Target, a Sel1 repeat family protein from Ramlibacter sp. WS9 (possibly one domain of it): MFTLEGTGEIVTSIEEAAHAAWEQGELVQAFRLYRSDAARGGSSCKLNLGYFYDEGIGTRQNKRLARHWYLRAYRAGDSAAATNIAILYRERGRDRMMFKWFRKSSRMGDGDADVDVAKLYLAGCGTGKSIPMAKLHLHNAIASNHITEAGREEAEELLRRCSGAL
Starting binder, an 89-residue minibinder: MIKLDGLDMQEVLEDLKEEKGKVTVKDFAEIAKEEYRVTIEAYKEQGGQDEPKEQFKREFKKIVLNIAKDYFSDEKDIKEIEKEFDKVD

Structure prediction before any mutation:
Amino acid sequence: MFTLEGTGEIVTSIEEAAHAAWEQGELVQAFRLYRSDAARGGSSCKLNLGYFYDEGIGTRQNKRLARHWYLRAYRAGDSAAATNIAILYRERGRDRMMFKWFRKSSRMGDGDADVDVAKLYLAGCGTGKSIPMAKLHLHNAIASNHITEAGREEAEELLRRCSGAL
Amino acid sequence: MIKLDGLDMQEVLEDLKEEKGKVTVKDFAEIAKEEYRVTIEAYKEQGGQDEPKEQFKREFKKIVLNIAKDYFSDEKDIKEIEKEFDKVD
């Protein structure tokens, strides 16, 4: 809840309240808070609302509304939204579109998406098989400032396997 | 108040075009109808009121037909798209 009045009150974001409700397992409340703020809120609020619809958290699962909110988060600059759109395409077996959207996330600086793109190059899934392109993305992932620890570890393992094979 | 643009629809159409090489009149019409339905559903989920639905459909149709001109040059195709879109409820 925002207040910008001259009272000196601490500004409290609806997004912060939603995160707290989510951490406390109050899933319906977290959903309602994200929903109330998504249109005017930042990209993170849009992303999380999309995720709640995607997984049916605090609401009935709705993949169409998930995509709706992921697209809005993506347009607001959220690379995780592009990753989530890629996963929606993966669920429908549309491998070229899955690859396209993981690549969009990678181009936005998401190091975990670089790992996903590399794996698709190694498998020739959604794209032609290419060990050189996979290695390029794995190096980018390892050097990334925007990657999970698990993602970096996976990138290092995959790169060792690619380098040993050649 | 619904603020309408064609961005979601354009993104889905470009994805399809890249995947299949082209977008047929049938593909376009089905995507337009699905995007219309999603947009109304999202509006209602955000606490929007249900009315006036006919005005919303008319405004969304203008966007649909404008985007259609980017994919089809034959006016017959545009008229077929309009005919199919008018069936959406």
């Amino acid at each position: 809840m925002f207040t910008l009045e001259g009272t000196g009150e601490i500004v409290t974001s609806i997004e912060e309240a939603a995160h707290a409700a989510w951490e406390q397992g109050e899933l319906v409340q977290a959903f309602r808070l994200y929903r109330s703020d998504a249109a005017r809120g930042g990209s993170s609020c849009k992303l999380n609302l999309g995720y709640f619809y995607d997984e049916g958290i605090g609401t009935r699962q709705n993949k169409r509304l998930a995509r709706h909110w992921y697209l809005r988060a993506y347009r607001a600059g959220d690379s995780a939204a592009a990753t989530n759109i890629a996963i929606l395409y993966r669920e429908r077996g549309r491998d070229r579109m899955m690859f396209k959207w993981f690549r969009k996330s990678s181009r936005m600086g998401d190091g975990d998406a670089d790992v996903d793109v590399a794996k698709l190059y190694l498998a020739g899934c959604g794209t032609g098989k290419s060990i050189p392109m996979a290695k390029l993305h794995l190096h980018n992932a390892i050097a990334s400032n925007h990657i999970t620890e698990a993602g970096r570890e996976e990138a290092e393992e995959l790169l060792r396997r690619c380098s040993g094979a050649l | 108040m619904i603020k309408l643009d064609g961005l979601d629809m354009q993104e889905v159409l470009e994805d399809l075009k890249e995947e299949k090489g082209k977008v047929t009149v049938k593909d376009f019409a089905e995507i337009a109808k699905e995007e219309y339905r999603v947009t109304i559903e999202a509006y209602k989920e955000q606490g929007g009121q249900d009315e006036p639905k006919e005005q919303f459909k008319r405004e969304f149709k203008k966007i649909v037909l404008n985007i259609a001109k980017d994919y089809f040059s034959d006016e017959k195709d545009i008229k077929e798209i309009e005919k199919e879109f008018d069936k959406v409820d």

The target's site is a mostly helical surface crowded with positive charge: R35, R64, R67, R72, R75, R94, R96 and K100. Between these lie greasier residues, chiefly L65, L71, M97, W69 and W101, along with Y53, Y89 and H68. The binder meets it with helices 1 and 2, whose acids face the basic residues while L7, V38 and A42 pack between them. Both the structures and every effect on binding given here come from a structure prediction model, not from a laboratory test.

The first candidate carries L7Y, D8S and A42V. On binder helix 1, L7 packs on target R75 and hydrogen-bonds to it through its backbone, while D8 forms salt bridges with R72 and R75 and packs on L71. On helix 2, A42 packs on H68. Modelled in complex with the target, the variant is seemingly a stronger binder, by a plain margin. The side chain of Y7 hydrogen-bonds to the backbone of L71 and packs on L71 and R75. S8 keeps a hydrogen bond to R72, V42 still packs on H68, and the binder's D5 gains a salt bridge with R72. Tyrosine probably suits this spot because it is both aromatic and polar, though the three substitutions share the credit. All three pass into the new reference.

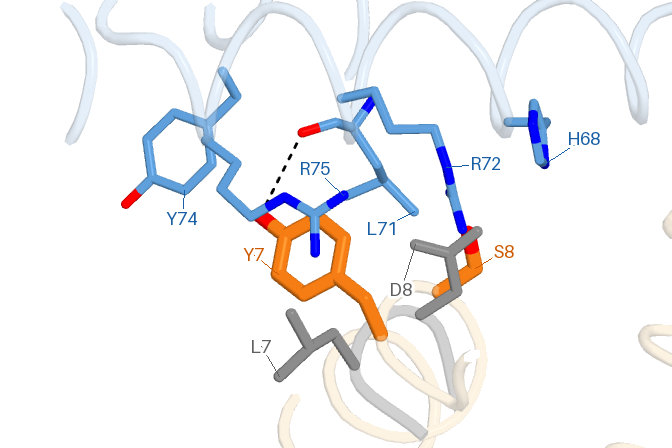
L7Y and D8S near target residues H68, L71, R72, Y74 and R75, with old side chains gray, new ones orange and the target's residues blue. The close-ups each come from a single predicted structure, whose polar contacts are dashed; the text follows the consensus of the predictions, so the two can differ.

Next come D5E, Y7F and E34P. D5, in the loop before helix 1, forms salt bridges with R72 and R75; Y7 holds L71 and R75; E34, on helix 2, forms salt bridges with R64 and R67. Against the reference, this set is predicted to underperform by a large margin. The reference therefore stays as it is, as it does whenever a candidate fails to beat it. E5 keeps only R75, F7 packs only on R75, P34 merely packs on R64, and S8 loses R72. Phenylalanine has no hydroxyl and proline no charge, so either could contribute.

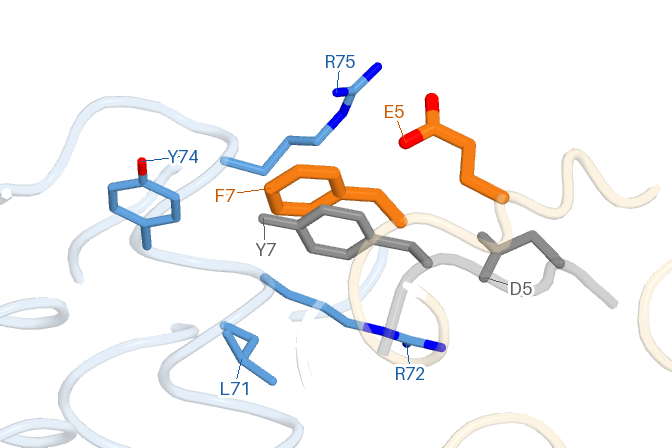
D5E and Y7F near target residues L71, R72, Y74 and R75.

Another candidate combines V12T, E19A and V42E. V12 packs on R67; E19 forms a salt bridge with R94, hydrogen-bonds to R96 through its backbone and packs on M97; V42 packs on H68. It is V12T, E19A and V42E whose predicted consequences are reported here: binding worsens greatly. The model finds no reliable placement, so no new contacts can be read. One likely factor is that alanine has no charge to offer R94.

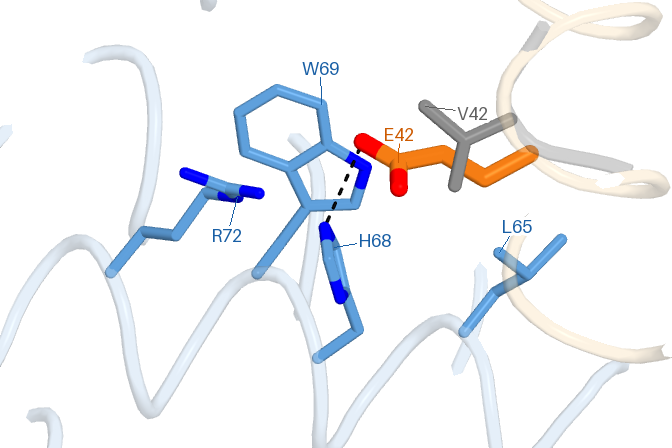
V42E near target residues L65, H68, W69 and R72.

D5N and Y7F are now tried with I81V. D5 and Y7 have the contacts already described, while I81, on helix 4, has no steady contact with the target. Once these substitutions are in the sequence, affinity is predicted to be much lower. The complex is not modelled with confidence, which leaves the new contacts unknown. Asparagine is neutral and cannot replace the salt bridges of D5, a plausible part of the loss.

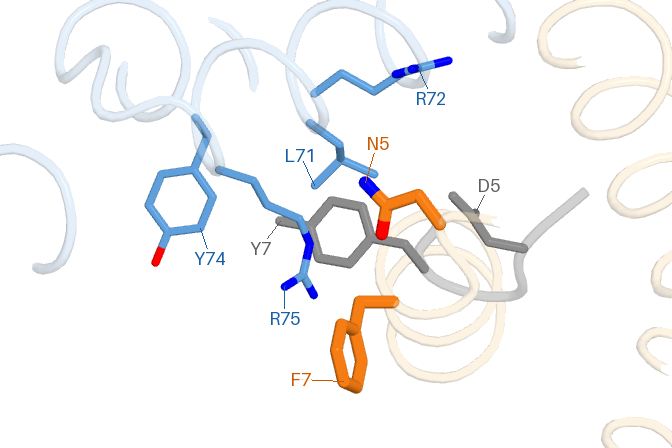
D5N and Y7F near target residues L71, R72, Y74 and R75.

The following candidate has L16A, E19R and E45P. L16 makes only slight contact with R94, E19 pairs with that same arginine, and E45, on helix 2, hydrogen-bonds to Y53. A quick pass on the set: it is predicted to hurt binding, plainly but not drastically. The binder shifts on the target. R19 now lies against R94, P45 only grazes R35, and S8 trades R72 for R67. E11 gains Y89, but Y7 loses the L71 backbone and V12 loses R67. Placing arginine against arginine is probably unfavorable, though the other two substitutions may matter too.

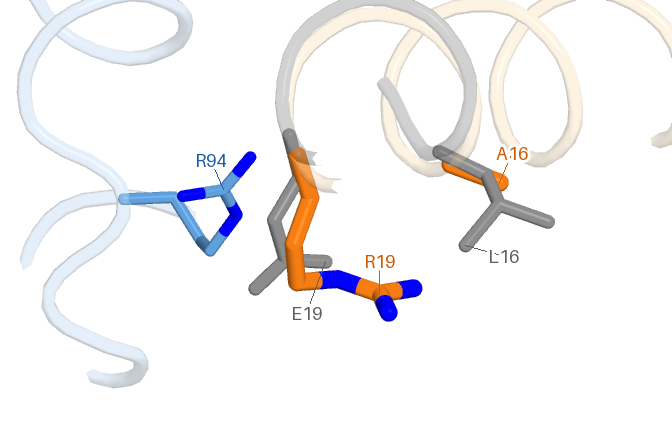
E19R and L16A near target residue R94, with the old binder laid onto the new pose.

E19Y, V38W and V42L are made together. E19 pairs with R94, V38 packs on R64 and H68, and V42 packs on H68. The bottom line on this trio is much poorer predicted binding. No trustworthy pose emerges to show what the new side chains do. Tyrosine lacks the charge that E19 offers R94, and tryptophan is far bulkier than valine; either may contribute.

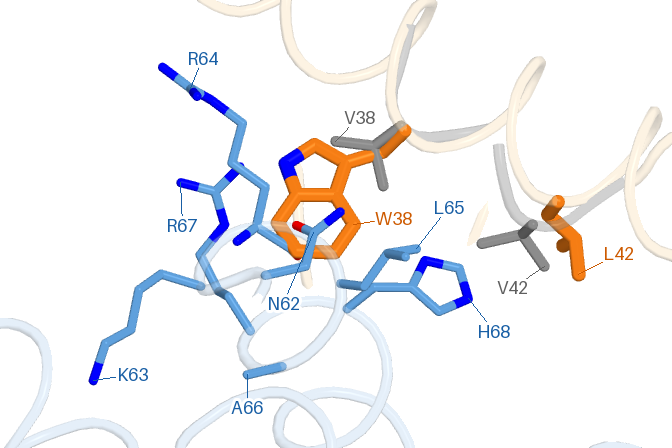
V38W and V42L near target residues N62 to H68, with the variant laid onto the earlier design's pose.

S8D is joined by E14D and E41K. S8 hydrogen-bonds to R72, E14 lightly touches K100, and E41 packs on L65. Modelled with the target, this variant is seemingly a far weaker binder. Yet D8 gains a salt bridge with R72, a hydrogen bond to H68 and packing on L71, and Q46 gains a hydrogen bond to the backbone of A39. K41 still packs on L65, while D14 loses its light contact and Y7 its bond to the L71 backbone. These contacts do not explain so large a drop, although a lysine on so basic a surface may be unwelcome.

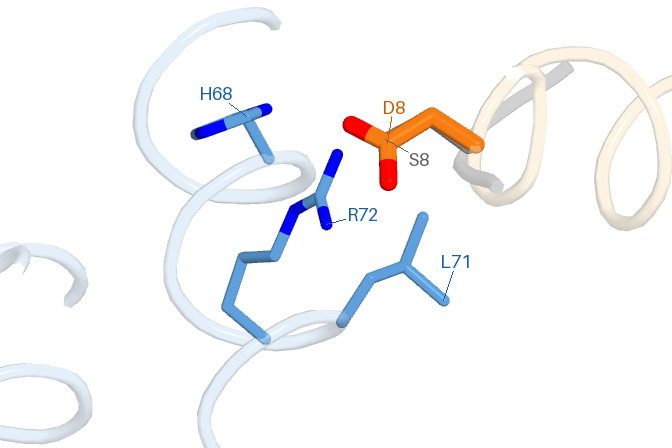
S8D near target residues H68, L71 and R72.

E14N, D15P and E18T fall close together on helix 1. E14 lightly touches K100. D15 forms a salt bridge with K100, hydrogen-bonds to Y89 and W101, and packs on both and on M97. E18 also pairs with K100 and packs on M97. Set against the reference, the candidate is expected to do far worse. Its pose is too uncertain for contacts to be assigned. Two acids that pair with K100 are gone, which probably matters.

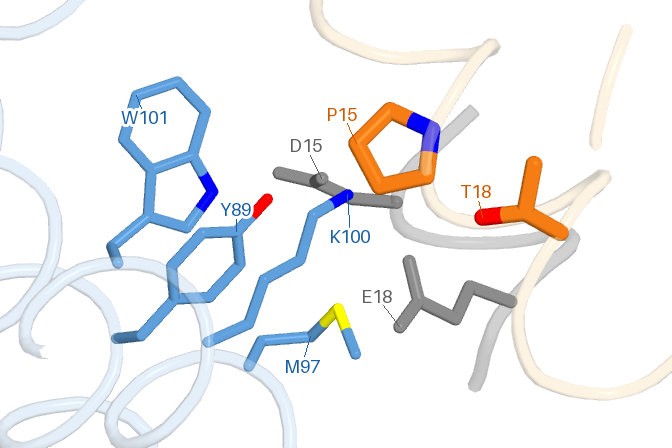
D15P and E18T near target residues Y89, M97, K100 and W101, with the variant laid onto the earlier design's pose.

The substitutions here are Y7Q, V38L and E45L. Y7 holds L71 and R75, V38 packs on R64 and H68, and E45 hydrogen-bonds to Y53. It is this combination whose modelled effect is reported: binding worsens by a large margin. Again, the prediction gives no dependable contacts. Glutamine is polar but has no aromatic ring, which may make it a poor stand-in for Y7.

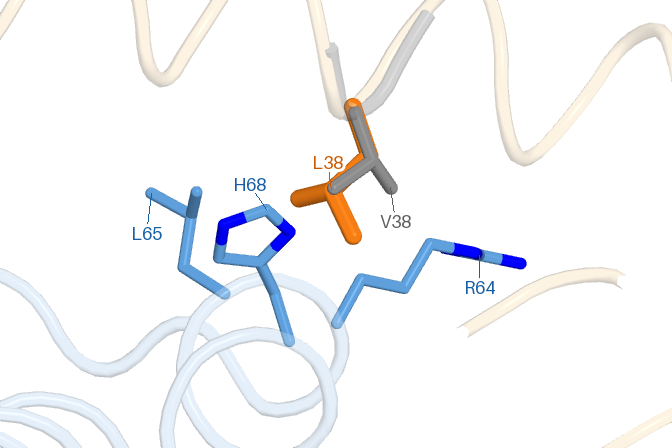
V38L near target residues R64, L65 and H68, with the variant laid onto the earlier design's pose.

S8D returns, this time with I31V on helix 2 and Q55E on helix 3. S8 hydrogen-bonds to R72; neither I31 nor Q55 has a steady contact with the target. Once these are in the sequence, affinity is predicted to be about unchanged. D8 again pairs with R72, hydrogen-bonds to H68 and packs on L71, while positions 31 and 55 remain out of contact. Y7 loses the L71 backbone, V12 its packing on R67 and E34 its packing on R64, so gains and losses may cancel. This suggests that S8D alone does not account for the large loss seen alongside E14D and E41K.

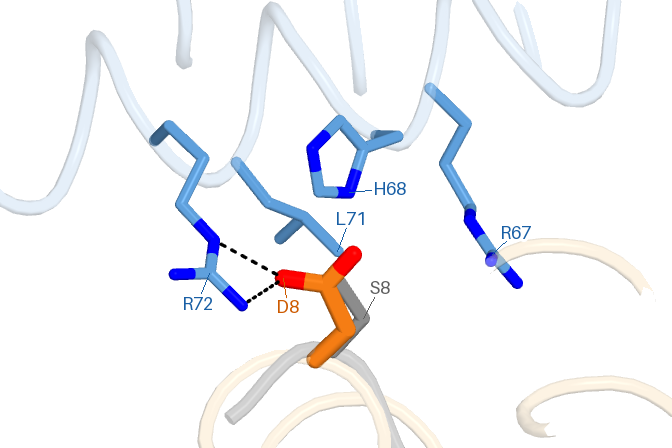
S8D near target residues R67, H68, L71 and R72.

In E14K, E34D and V38L, E14 starts with its slight contact to K100, E34 with its salt bridges to R64 and R67, and V38 with its packing on R64 and H68. A quick pass suggests the set hurts binding, by a plain margin. D34 keeps only a hydrogen bond from its backbone to R64, L38 packs on R64 and L65 instead of H68, and K14 still only grazes K100. Aspartate is shorter than glutamate, which may be why the salt bridges disappear.

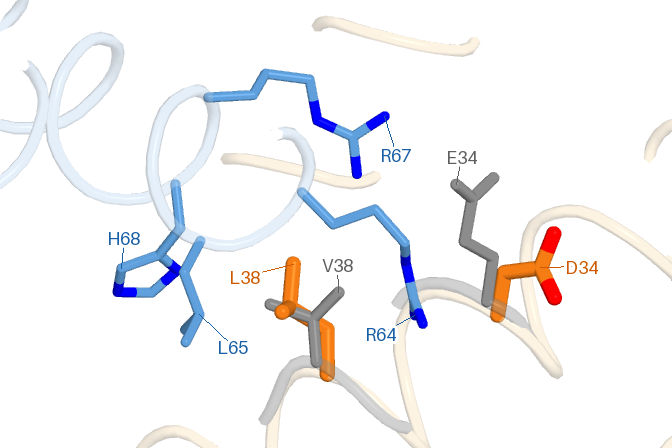
E34D and V38L near target residues R64, L65, R67 and H68.

S8K, D15P and E34D form another candidate. S8 hydrogen-bonds to R72, D15 anchors K100, Y89 and W101, and E34 pairs with R64 and R67. The bottom line is much poorer predicted binding. The new interface cannot be read, since the model is unsure of the pose. Lysine beside R72 and the loss of D15's charge are both likely handicaps.

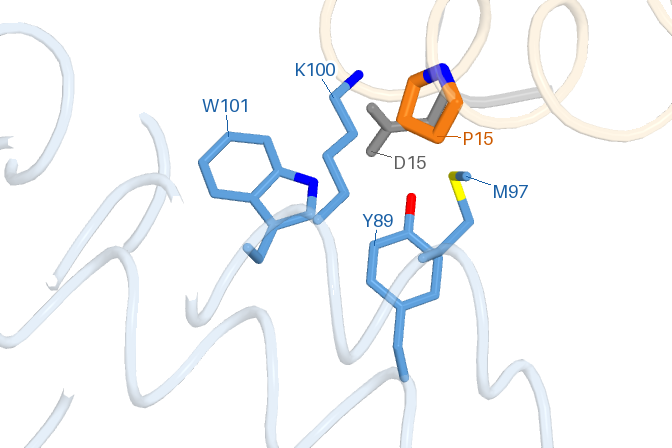
D15P near target residues Y89, M97, K100 and W101, with the variant laid onto the earlier design's pose.

D15E keeps the charge at position 15 and comes with L16P and E35Q. D15 has the contacts just named, L16 lightly touches R94, and E35, on helix 2, forms a salt bridge with R67. The variant, modelled in complex with the target, is seemingly a much weaker binder. No confident contacts replace the old ones. Proline fits poorly inside a helix, so L16P is a plausible culprit, and D15E cannot be judged separately.

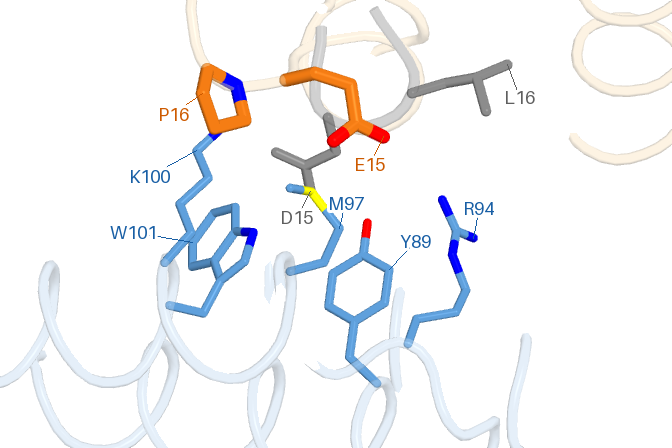
D15E and L16P near target residues Y89, R94, M97, K100 and W101, with the variant laid onto the earlier design's pose.

Y7K, S8D and E18Q are all on helix 1. Y7 holds L71 and R75, S8 bonds to R72, and E18 pairs with K100 and packs on it and on M97. The predicted standing against the reference is far worse. K7 keeps only a hydrogen bond from its backbone to R75. D8 pairs with R72 and R75, and Q18 hydrogen-bonds to K100 but loses M97. E11 moves from L71 to W101, D5 loses R72 and V12 loses R67. Lysine near R75 probably adds repulsion where tyrosine had packed.

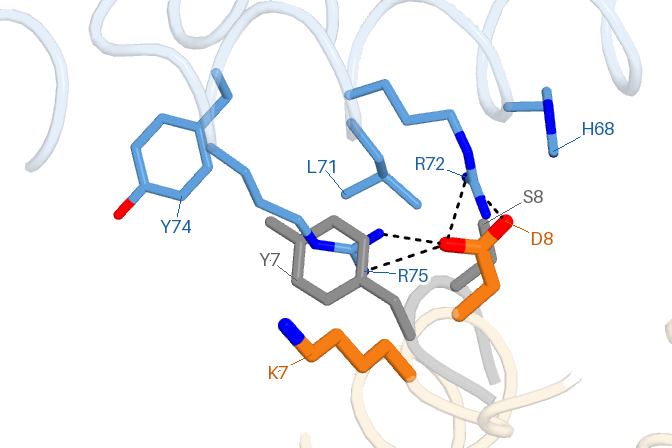
Y7K and S8D near target residues H68, L71, R72, Y74 and R75.

D5E, Y7M and L16E come next. D5 pairs with R72 and R75, Y7 holds L71 and R75, and L16 makes only slight contact with R94. The consequence for binding, as computed, is a large worsening. The model commits to no pose from which contacts could be taken. Methionine is apolar and cannot replace the hydrogen bond of Y7, one possible reason.

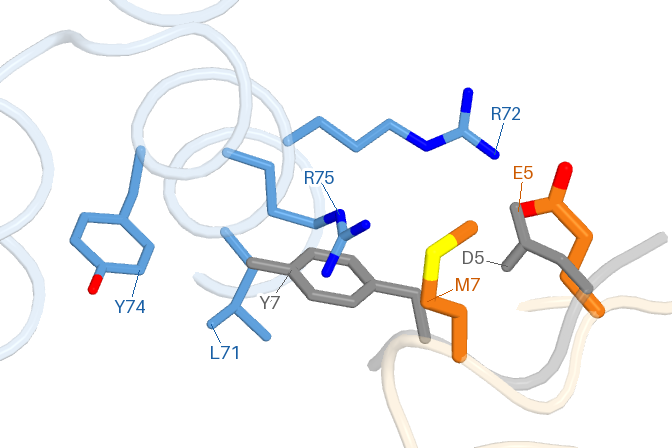
D5E and Y7M near target residues L71, R72, Y74 and R75.

D5Y, E34D and E35F alter three acids. D5 pairs with R72 and R75, E34 with R64 and R67, and E35 with R67. With these in the sequence, affinity is predicted to be much lower. The new contacts stay unresolved. Two negative charges are lost opposite arginines, which fits the drop.

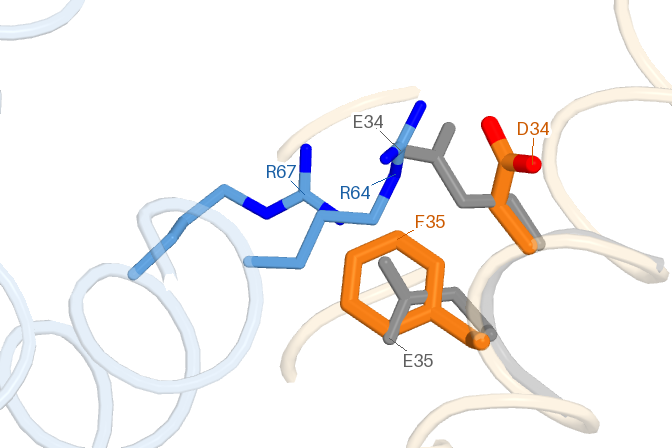
E34D and E35F near target residues R64 and R67, with the variant laid onto the earlier design's pose.

E11V, E41T and I81V make up the next candidate. E11, on helix 1, packs on L71; E41, on helix 2, packs on L65; I81 has no steady contact. A quick pass on the set: it seems to help binding, by a plain predicted margin. V11 packs on both L71 and W101, T41 keeps its place on L65, and Q46 gains a hydrogen bond to the backbone of A39. V81 remains out of contact. Valine is apolar and likely suits the greasy patch of L71 and W101, but the gain belongs to the set. All three substitutions enter the reference.

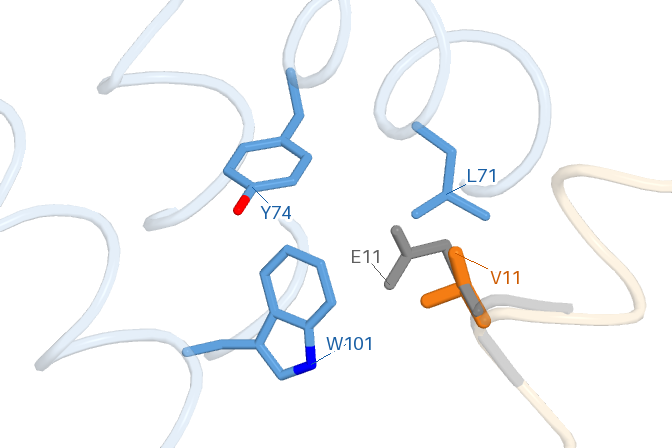
E11V near target residues L71, Y74 and W101.

That reference is the final design and the best overall, with L7Y, D8S, E11V, E41T, A42V and I81V relative to the start. It is predicted to bind far better than the starting design, with a confidently modelled interface.

Final design: MIKLDGYSMQVVLEDLKEEKGKVTVKDFAEIAKEEYRVTITVYKEQGGQDEPKEQFKREFKKIVLNIAKDYFSDEKDIKEVEKEFDKVD

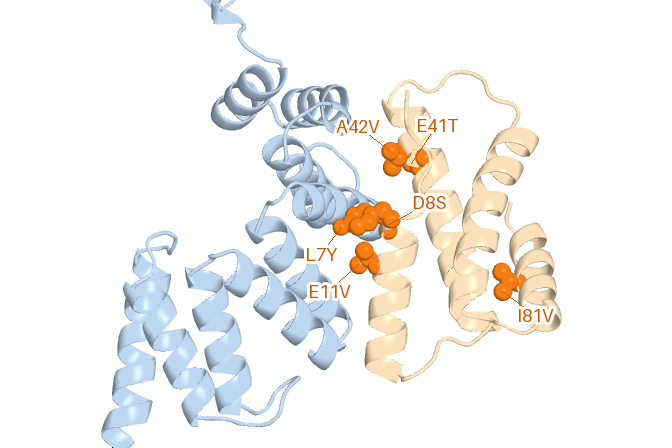
The whole final complex, with the target pale blue, the binder pale orange and the side chains that differ from the start shown as orange spheres.

What this target wants, as far as the predictions go, is a binder whose acids meet its basic residues and whose small apolar side chains fill the gaps. The acids are D5 for R72 and R75, D15 and E18 for K100, E19 for R94, E34 for R64 and E35 for R67. Every candidate that changes one of them does worse, though always in company, so no single position is proven essential. Position 8 is more forgiving: serine and aspartate look about equal there.

Position 7 favors tyrosine; phenylalanine, glutamine, lysine and methionine all appear only in losing sets. Valine is favored at 11, against L71 and W101, and at 12, 38 and 42, near R67, R64 and H68. At 41, threonine on L65 belongs to the best design. On helix 2, E45 and Q46 add polar contacts to Y53 and to the backbones of R35 and A39.

The predictions advise against adding lysine or arginine to this already basic surface, and against proline within the two contact helices. Both appear only in candidates that lose, though never alone.